The target was the prolyl 4-hydroxylase alpha subunit Fe(2+) 2OG dioxygenase domain-containing protein from Halteria grandinella.

Target sequence: MYSDKIVSQLKGNPVGQYDYTAPGQVPSEVVEKLIEYTEAQYKLSPTKEDDFKYQLLKKELIQLIGQDIFDKLASLFGVQVDEILLRRCEAHGKFINFHTDVSKKTLQVALNDNYEGGKLVYLTEGRVFAPERPTGSITIHSDDIVHGVTKLESGVRYGLFLLNKNN

Starting minibinder sequence: SKALKNFGENGKISKEELISILEKAIEKAKKEDKETAEILEELLDNVKDEEASEIVIRAIAYVVYRMIKSGEDEDDFTD

Here is the predicted structure of the unmutated complex.
């Protein structure tokens, strides 16, 4: 009885209370450049981690995406960009337990959506929200938002991250 | 946020009840929606994790508590 009600309410949950999402903000051509660059760095990596992270300099990101797109992301982010990461997660690797971030604010760009599982989930004010994250979409959250990523069942999941660590 | 603060004061769900509710919800979700089941399994895994942070456990408990309370408001004949 309660199990039926819980499943029904999760399935119909409205948009959660996280800071921001917007679909299609980063053009596909730019996304393709970011994925290609991530793969190139991954192939050069001696460890080839299932959850591969590559730190970019601001100037490197601008060379990849252009000044106009960088300015748009920085404006949406609204705080200083302290760290920039490209991320590559393989299937059958890790899921990310629910947590809050050490970083004060995080912007994520979904670089692809052709994988199964790996759903970003927010828990905020007693609501569960798993936003649709089509390629090029953006999510932004602060350090007080509990979130996690479900198990990546198949495929490779790519992301671009902007982090603010000190306000 | 202040919405996530006191599980024990806001709800009457023991940890054992929380686990039981989530397990049943997972079984139903597996028949209907794989993505919902995956989300619920993650919630359950975190509730069972002895090292999970108190902030995370309280967030999950609040989600379940709120869903139960919403269901009671609509149609509750489980006297």
């Amino acid at each position: 009885m309660y199990s039926d009600k819980i499943v029904s309410q999760l399935k119909g949950n409205p948009v959660g209370q996280y800071d921001y999402t917007a679909p299609g903000q980063v053009p596909s051509e730019v996304v393709e450049k970011l994925i290609e660059y991530t793969e190139a760095q991954y192939k050069l990596s001696p460890t080839k981690e299932d959850d591969f992270k590559y730190q970019l300099l601001k100037k490197e990101l601008i060379q990849l995406i252009g000044q106009d797109i960088f300015d748009k992301l920085a404006s949406l982010f609204g705080v200083q960009v302290d760290e920039i990461l490209l991320r590559r997660c393989e299937a059958h690797g890790k899921f990310i337990n629910f947590h809050t971030d050490v970083s004060k604010k995080t912007l994520q760009v979904a670089l692809n959506d052709n994988y199964e599982g790996g759903k970003l989930v927010y828990l905020t004010e007693g609501r569960v929200f798993a936003p649709e994250r089509p390629t090029g979409s953006i999510t932004i959250h602060s350090d007080d938002i509990v979130h996690g990523v479900t198990k990546l069942e198949s495929g490779v999941r790519y992301g671009l991250f902007l982090l603010n660590k000190n306000n | 946020s202040k919405a996530l603060k006191n599980f024990g004061e806001n709800g009457k769900i023991s940890k054992e009840e929380l686990i039981s509710i989530l397990e049943k919800a997972i079984e139903k979700a597996k028949k209907e929606d794989k993505e919902t089941a995956e989300i619920l399994e993650e919630l359950l895994d975190n509730v069972k994790d002895e090292e999970a942070s108190e902030i995370v456990i309280r967030a999950i408990a609040y989600v379940v508590y709120r869903m139960i309370k919403s269901g009671e408001d609509e149609d509750d004949f489980t006297d």

All structures and binding changes described here were computational predictions, not experimental observations.

## Candidate 1: M67D+G71D

In binder helix 4, M67 lay against target I6, while G71 had no lasting contact. The variant was predicted to bind far worse than the starting design and was discarded. It could not be placed reliably on the target. Putting a charge beside hydrophobic I6 may have been costly, although the two replacements were not separated.

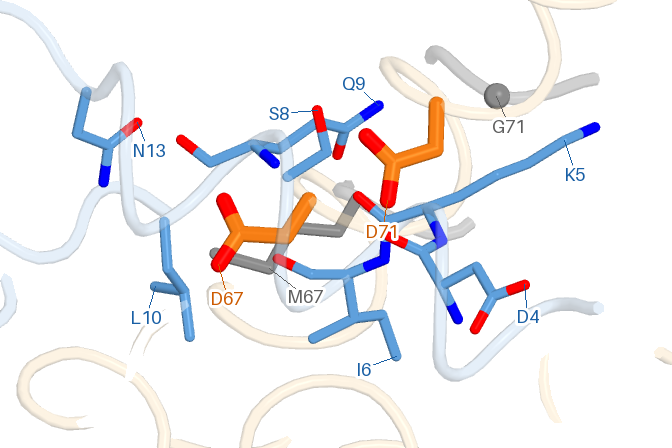
M67D+G71D overlaid on the earlier pose near target I6, Q9 and L10, with old side chains gray, new ones orange and target residues blue. Dashes in these pictures mark polar contacts in a single prediction; the text follows the consensus of the predictions, so the two can differ.

## Candidate 2: D33E+A59L

Binder loop residue D33 had no steady partner, and A59 in helix 4 met target L123 and V146. Against the target, the variant was predicted to perform far worse than the starting design, which was retained. No dependable binding geometry emerged. Leucine may have been too bulky for the space alanine occupied.

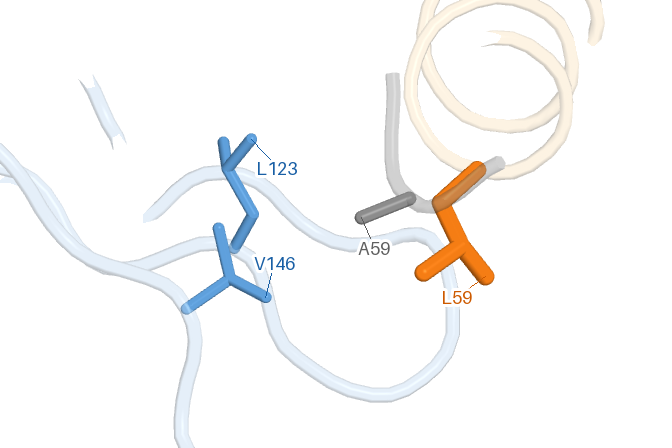
A59L overlaid on the earlier pose beside target L123 and V146.

## Candidate 3: E35D+E42H

In binder helix 3, E35 touched target K119, and E42 rested against target F95 and F98. Of the two designs, the better predicted binder was the variant, which became the working design.

The binder shifted, and D35 formed a salt bridge with K119. H42 kept both phenylalanine contacts, reached target V149 and T150, and hydrogen-bonded to the backbone of target I96. A largely neutral ring probably suited this aromatic patch better than a carboxylate, but either replacement could have contributed.

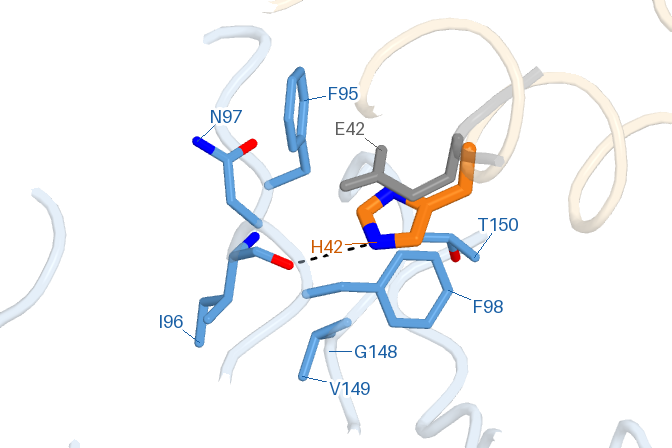
E42H among target F95, I96, F98, V149 and T150.

## Candidate 4: N46S+I55R

Binder N46, in helix 3, contacted target N97 and F98 and hydrogen-bonded to the F98 backbone. I55, in helix 4, only grazed target V146. The variant was predicted to bind far better and became the working design, now carrying all four accepted replacements.

S46 preserved the asparagine's interactions with a smaller side chain, while R55 lay against target D144 and hydrogen-bonded to its backbone. As the pose adjusted, binder I39 reached target V128 and binder E41 reached target F95. A closer fit at position 46 and arginine's long polar reach were both plausible explanations.

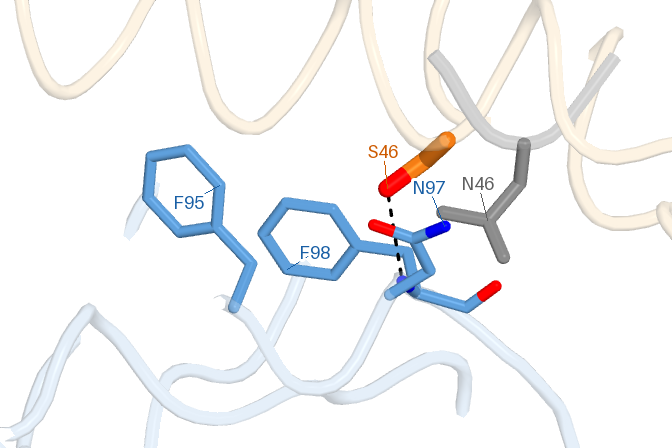
N46S beside target F95, N97 and F98.

## Candidate 5: S46Q+R66T

Binder S46 sat against target N97 and F98. R66, in helix 4, touched target Y2 and G126 and hydrogen-bonded to the E125 backbone, near the like-charged R127. The variant's predicted performance fell far below that of the working design, and it was rejected.

Q46 kept serine's contacts and added a hydrogen bond to N97, but binder D49 lost its own bond to that residue. T66 retained only G126. Crowding at position 46 or lost reach at position 66 may have outweighed the new bond.

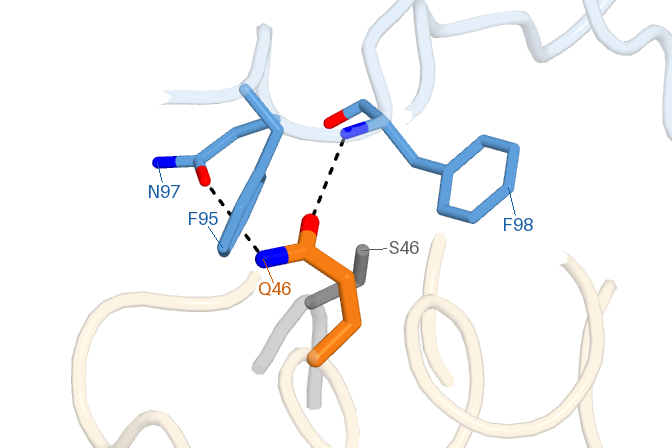
S46Q beside target F95, N97 and F98.

## Candidate 6: F7H+S46D

F7, in binder helix 1, had no persistent target contact, whereas S46 was hydrogen-bonded to the backbone of target F98. Of the two, the working design was by far the better predicted binder and was kept.

H7 remained off the interface, and D46 reproduced serine's contacts. However, the pose moved, separating binder I39, E41 and V56 from target V128, F95 and H99, respectively. A carboxylate may have been poorly accommodated against F98, though an indirect effect of H7 was not excluded.

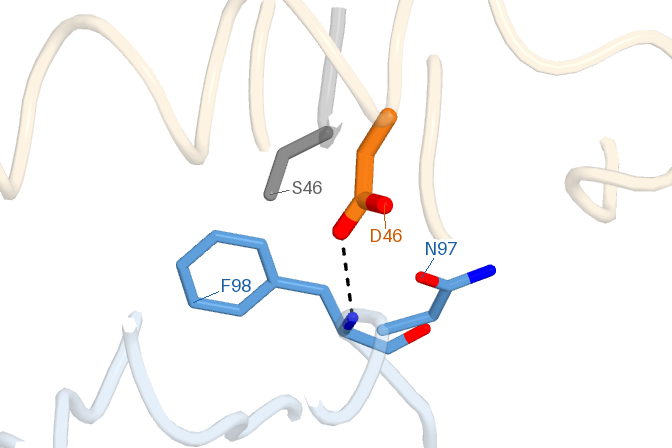
S46D beside target N97 and F98.

## Candidate 7: I39F+G71F

I39, in binder helix 3, touched target V128, and G71 had no regular partner. The variant was predicted to bind about as well as the working design and was not adopted.

F39 extended to target Y2 and I6 while keeping V128, and F71 met target K5. Meanwhile, binder L43 left target L123, and binder R66 lost its backbone bond to target E125. The added aromatic contacts may simply have offset these losses.

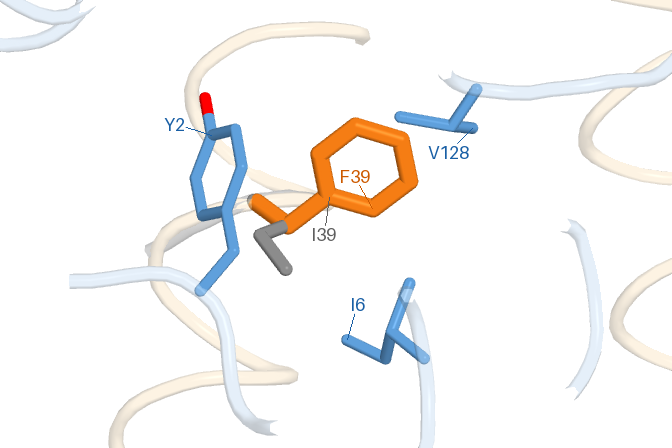
I39F near target Y2, I6 and V128, with the old binder overlaid on the new pose.

## Candidate 8: S46D+V63I

Binder S46 contacted target N97 and F98, while V63, in helix 4, nestled against target L123, G126 and V128. The variant was predicted to perform far worse than the working design and was dropped. Its placement was too uncertain to assign contacts. Because S46D had already accompanied a large decline, little could be inferred about the extra methyl group at position 63.

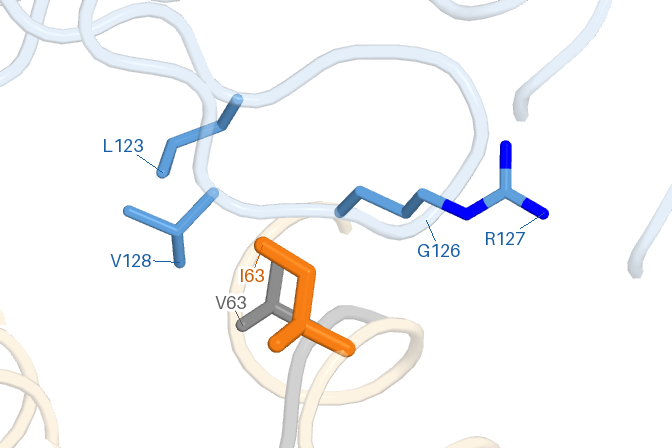
V63I near target L123, G126, R127 and V128.

## Candidate 9: S46V+Y65W

The binder's S46 supplied a hydrogen bond to the target F98 backbone, and Y65, in helix 4, only brushed target Y2. The comparison strongly favored the working design as the predicted binder, so it remained in place.

V46 touched Y2 and F98 but lost the hydrogen bond and target N97, and W65 found no steady partner. Binder H42 also withdrew from target G148 and V149. Exchanging a small hydroxyl-bearing residue for a branched nonpolar one may have unsettled this region.

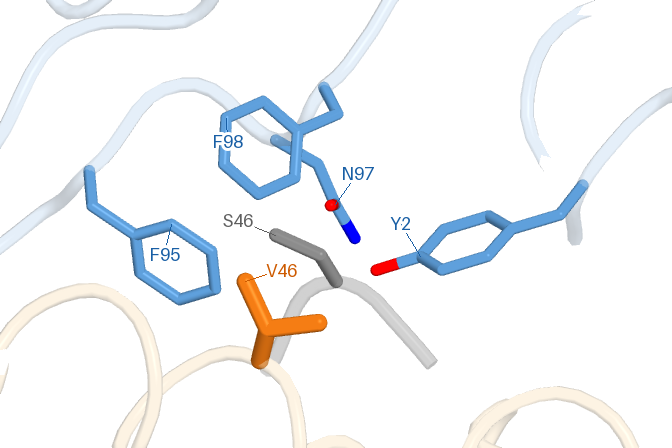
S46V near target Y2, F95, N97 and F98.

## Candidate 10: E9Q+E41R

E9, in binder helix 1, lay outside the interface, and E41, in helix 3, leaned against target F95. Predicted binding was essentially unchanged, and the working design was retained. Q9 made no lasting contact, while R41 still met F95. Tolerance of the charge reversal suggested that this contact relied on the side chain's aliphatic portion.

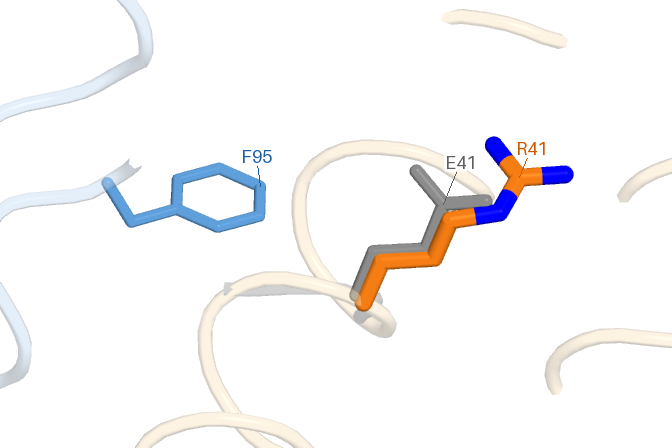
E41R beside target F95.

## Candidate 11: G8A+E9K

Neither G8 nor E9, both in binder helix 1, engaged the target consistently. The variant was predicted to perform on par with the working design and was not carried forward. A8 and K9 likewise stayed clear of the target, which probably explained the lack of effect.

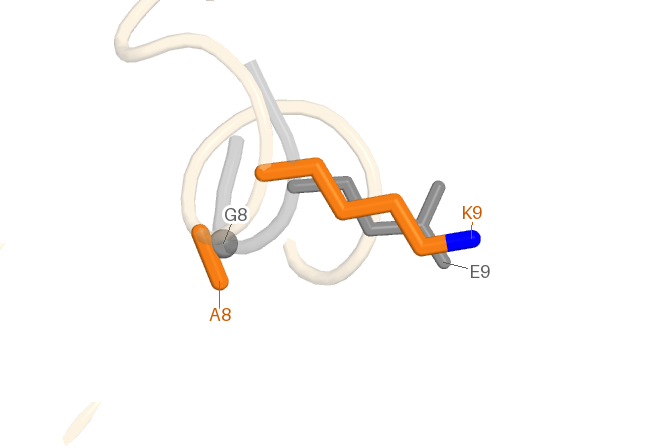
G8A+E9K with the old binder overlaid on the new pose and no target residue close enough to be drawn.

## Candidate 12: F7W+N10Q

F7 and N10, also in binder helix 1, lacked stable target contacts. Neither the variant nor the working design emerged as the better predicted binder, so the latter was kept. W7 reached target I6, and Q10 skimmed target K5. These contacts were apparently too peripheral to matter.

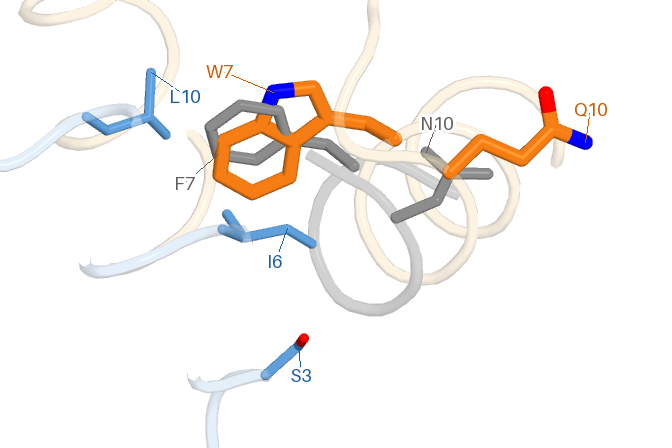
F7W+N10Q near target S3, I6 and L10.

## Candidate 13: R58K+Y62K

In binder helix 4, R58 had no fixed partner, while Y62 lay across target L10, E125 and G126. The variant was expected to bind about equally well and was not adopted.

K58 remained unengaged, and K62 only grazed G126. Binder V63 lost target L123, and binder R66 lost its bond to the E125 backbone. The contacts did not explain why these losses were tolerated.

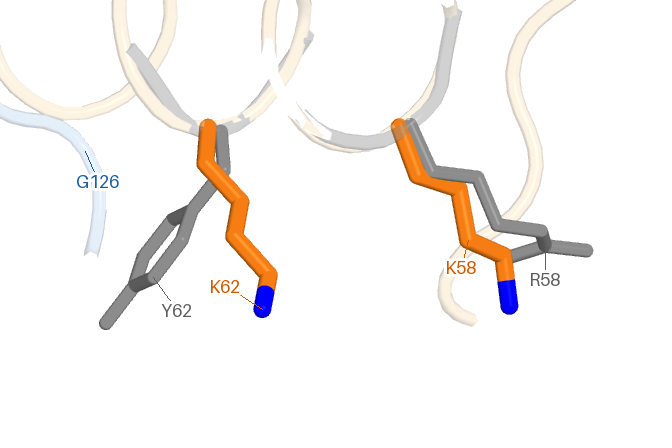
R58K+Y62K near target G126, with the old binder overlaid on the new pose.

## Candidate 14: A59E+V63W

Binder A59 touched target V146, and V63 met target L123, G126 and V128. The variant was predicted to perform worse than the working design and was set aside.

E59 contacted L123 and V146. W63 added target I6 and R127 and a hydrogen bond to target Q9, but binder L43 and R55 lost their packing against L123 and target D144, respectively. A charge among nonpolar residues, or displacement by the large indole, may have outweighed the gains.

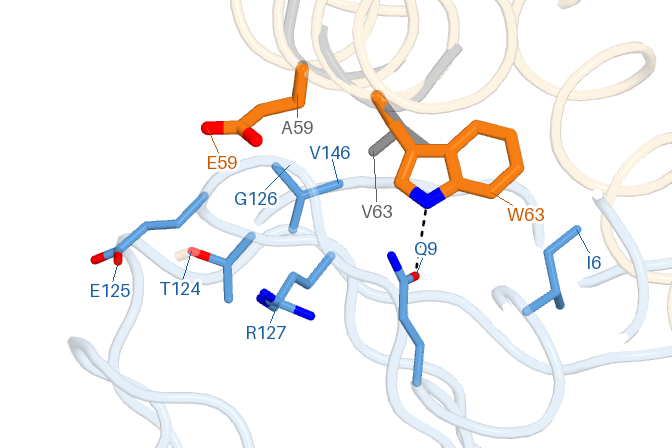
A59E+V63W near target I6, Q9, G126, R127 and V146, with the old binder overlaid on the new pose.

## Candidate 15: R58Y+A59G

Binder R58 made no sustained contact, and neighboring A59 rested on target V146. Neither design was the better predicted binder, and the working design stood.

Y58 reached target Q9, while G59 only brushed target L10 and L123. Binder Y62 and R66 moved off target E125 and G126, respectively. Together with the leucine and glutamate variants, this suggested that position 59 tolerated shrinking more readily than enlargement.

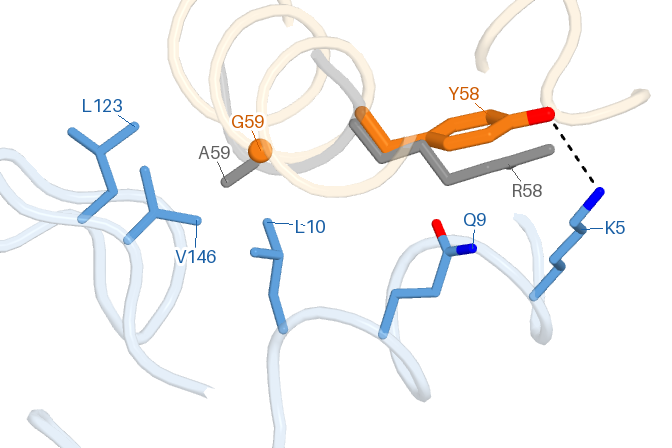
R58Y+A59G near target K5, Q9, L10, L123 and V146.

## Final design and target preferences

The best design was candidate 4, carrying E35D+E42H+N46S+I55R. It had a confidently modelled interface and was predicted to bind far better than the starting design.

Final sequence: SKALKNFGENGKISKEELISILEKAIEKAKKEDKDTAEILEHLLDSVKDEEASERVIRAIAYVVYRMIKSGEDEDDFTD

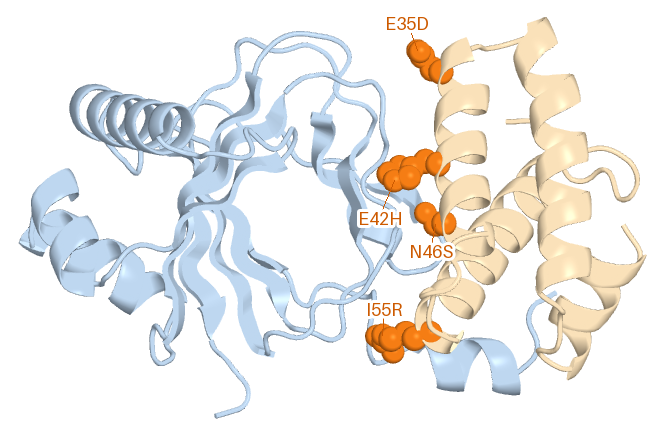
The final complex, with the target pale blue, the binder pale orange and side chains that differ from the start shown as orange spheres.

Binder helices 3 and 4 carried the interface. Because replacements came in pairs, individual preferences remained inferences. Along the target loop from F95 to F98, the predictions favored histidine at position 42, combining ring packing with a backbone hydrogen bond, and small, polar serine at position 46. In helix 4, they favored arginine at position 55, reaching the target D144 backbone, a small residue at position 59, and compact, hydrophobic valine at position 63. Binder L43 and V56 supplied further nonpolar contact with target F98.

The predictions argued against glutamine, aspartate or valine at position 46, enlargement at positions 59 and 63, and, less clearly, shortening R66 or introducing aspartates at positions 67 and 71. Positions 8–10, 39, 41, 58 and 62 tolerated the replacements tried, and additional peripheral contacts alone brought no predicted improvement.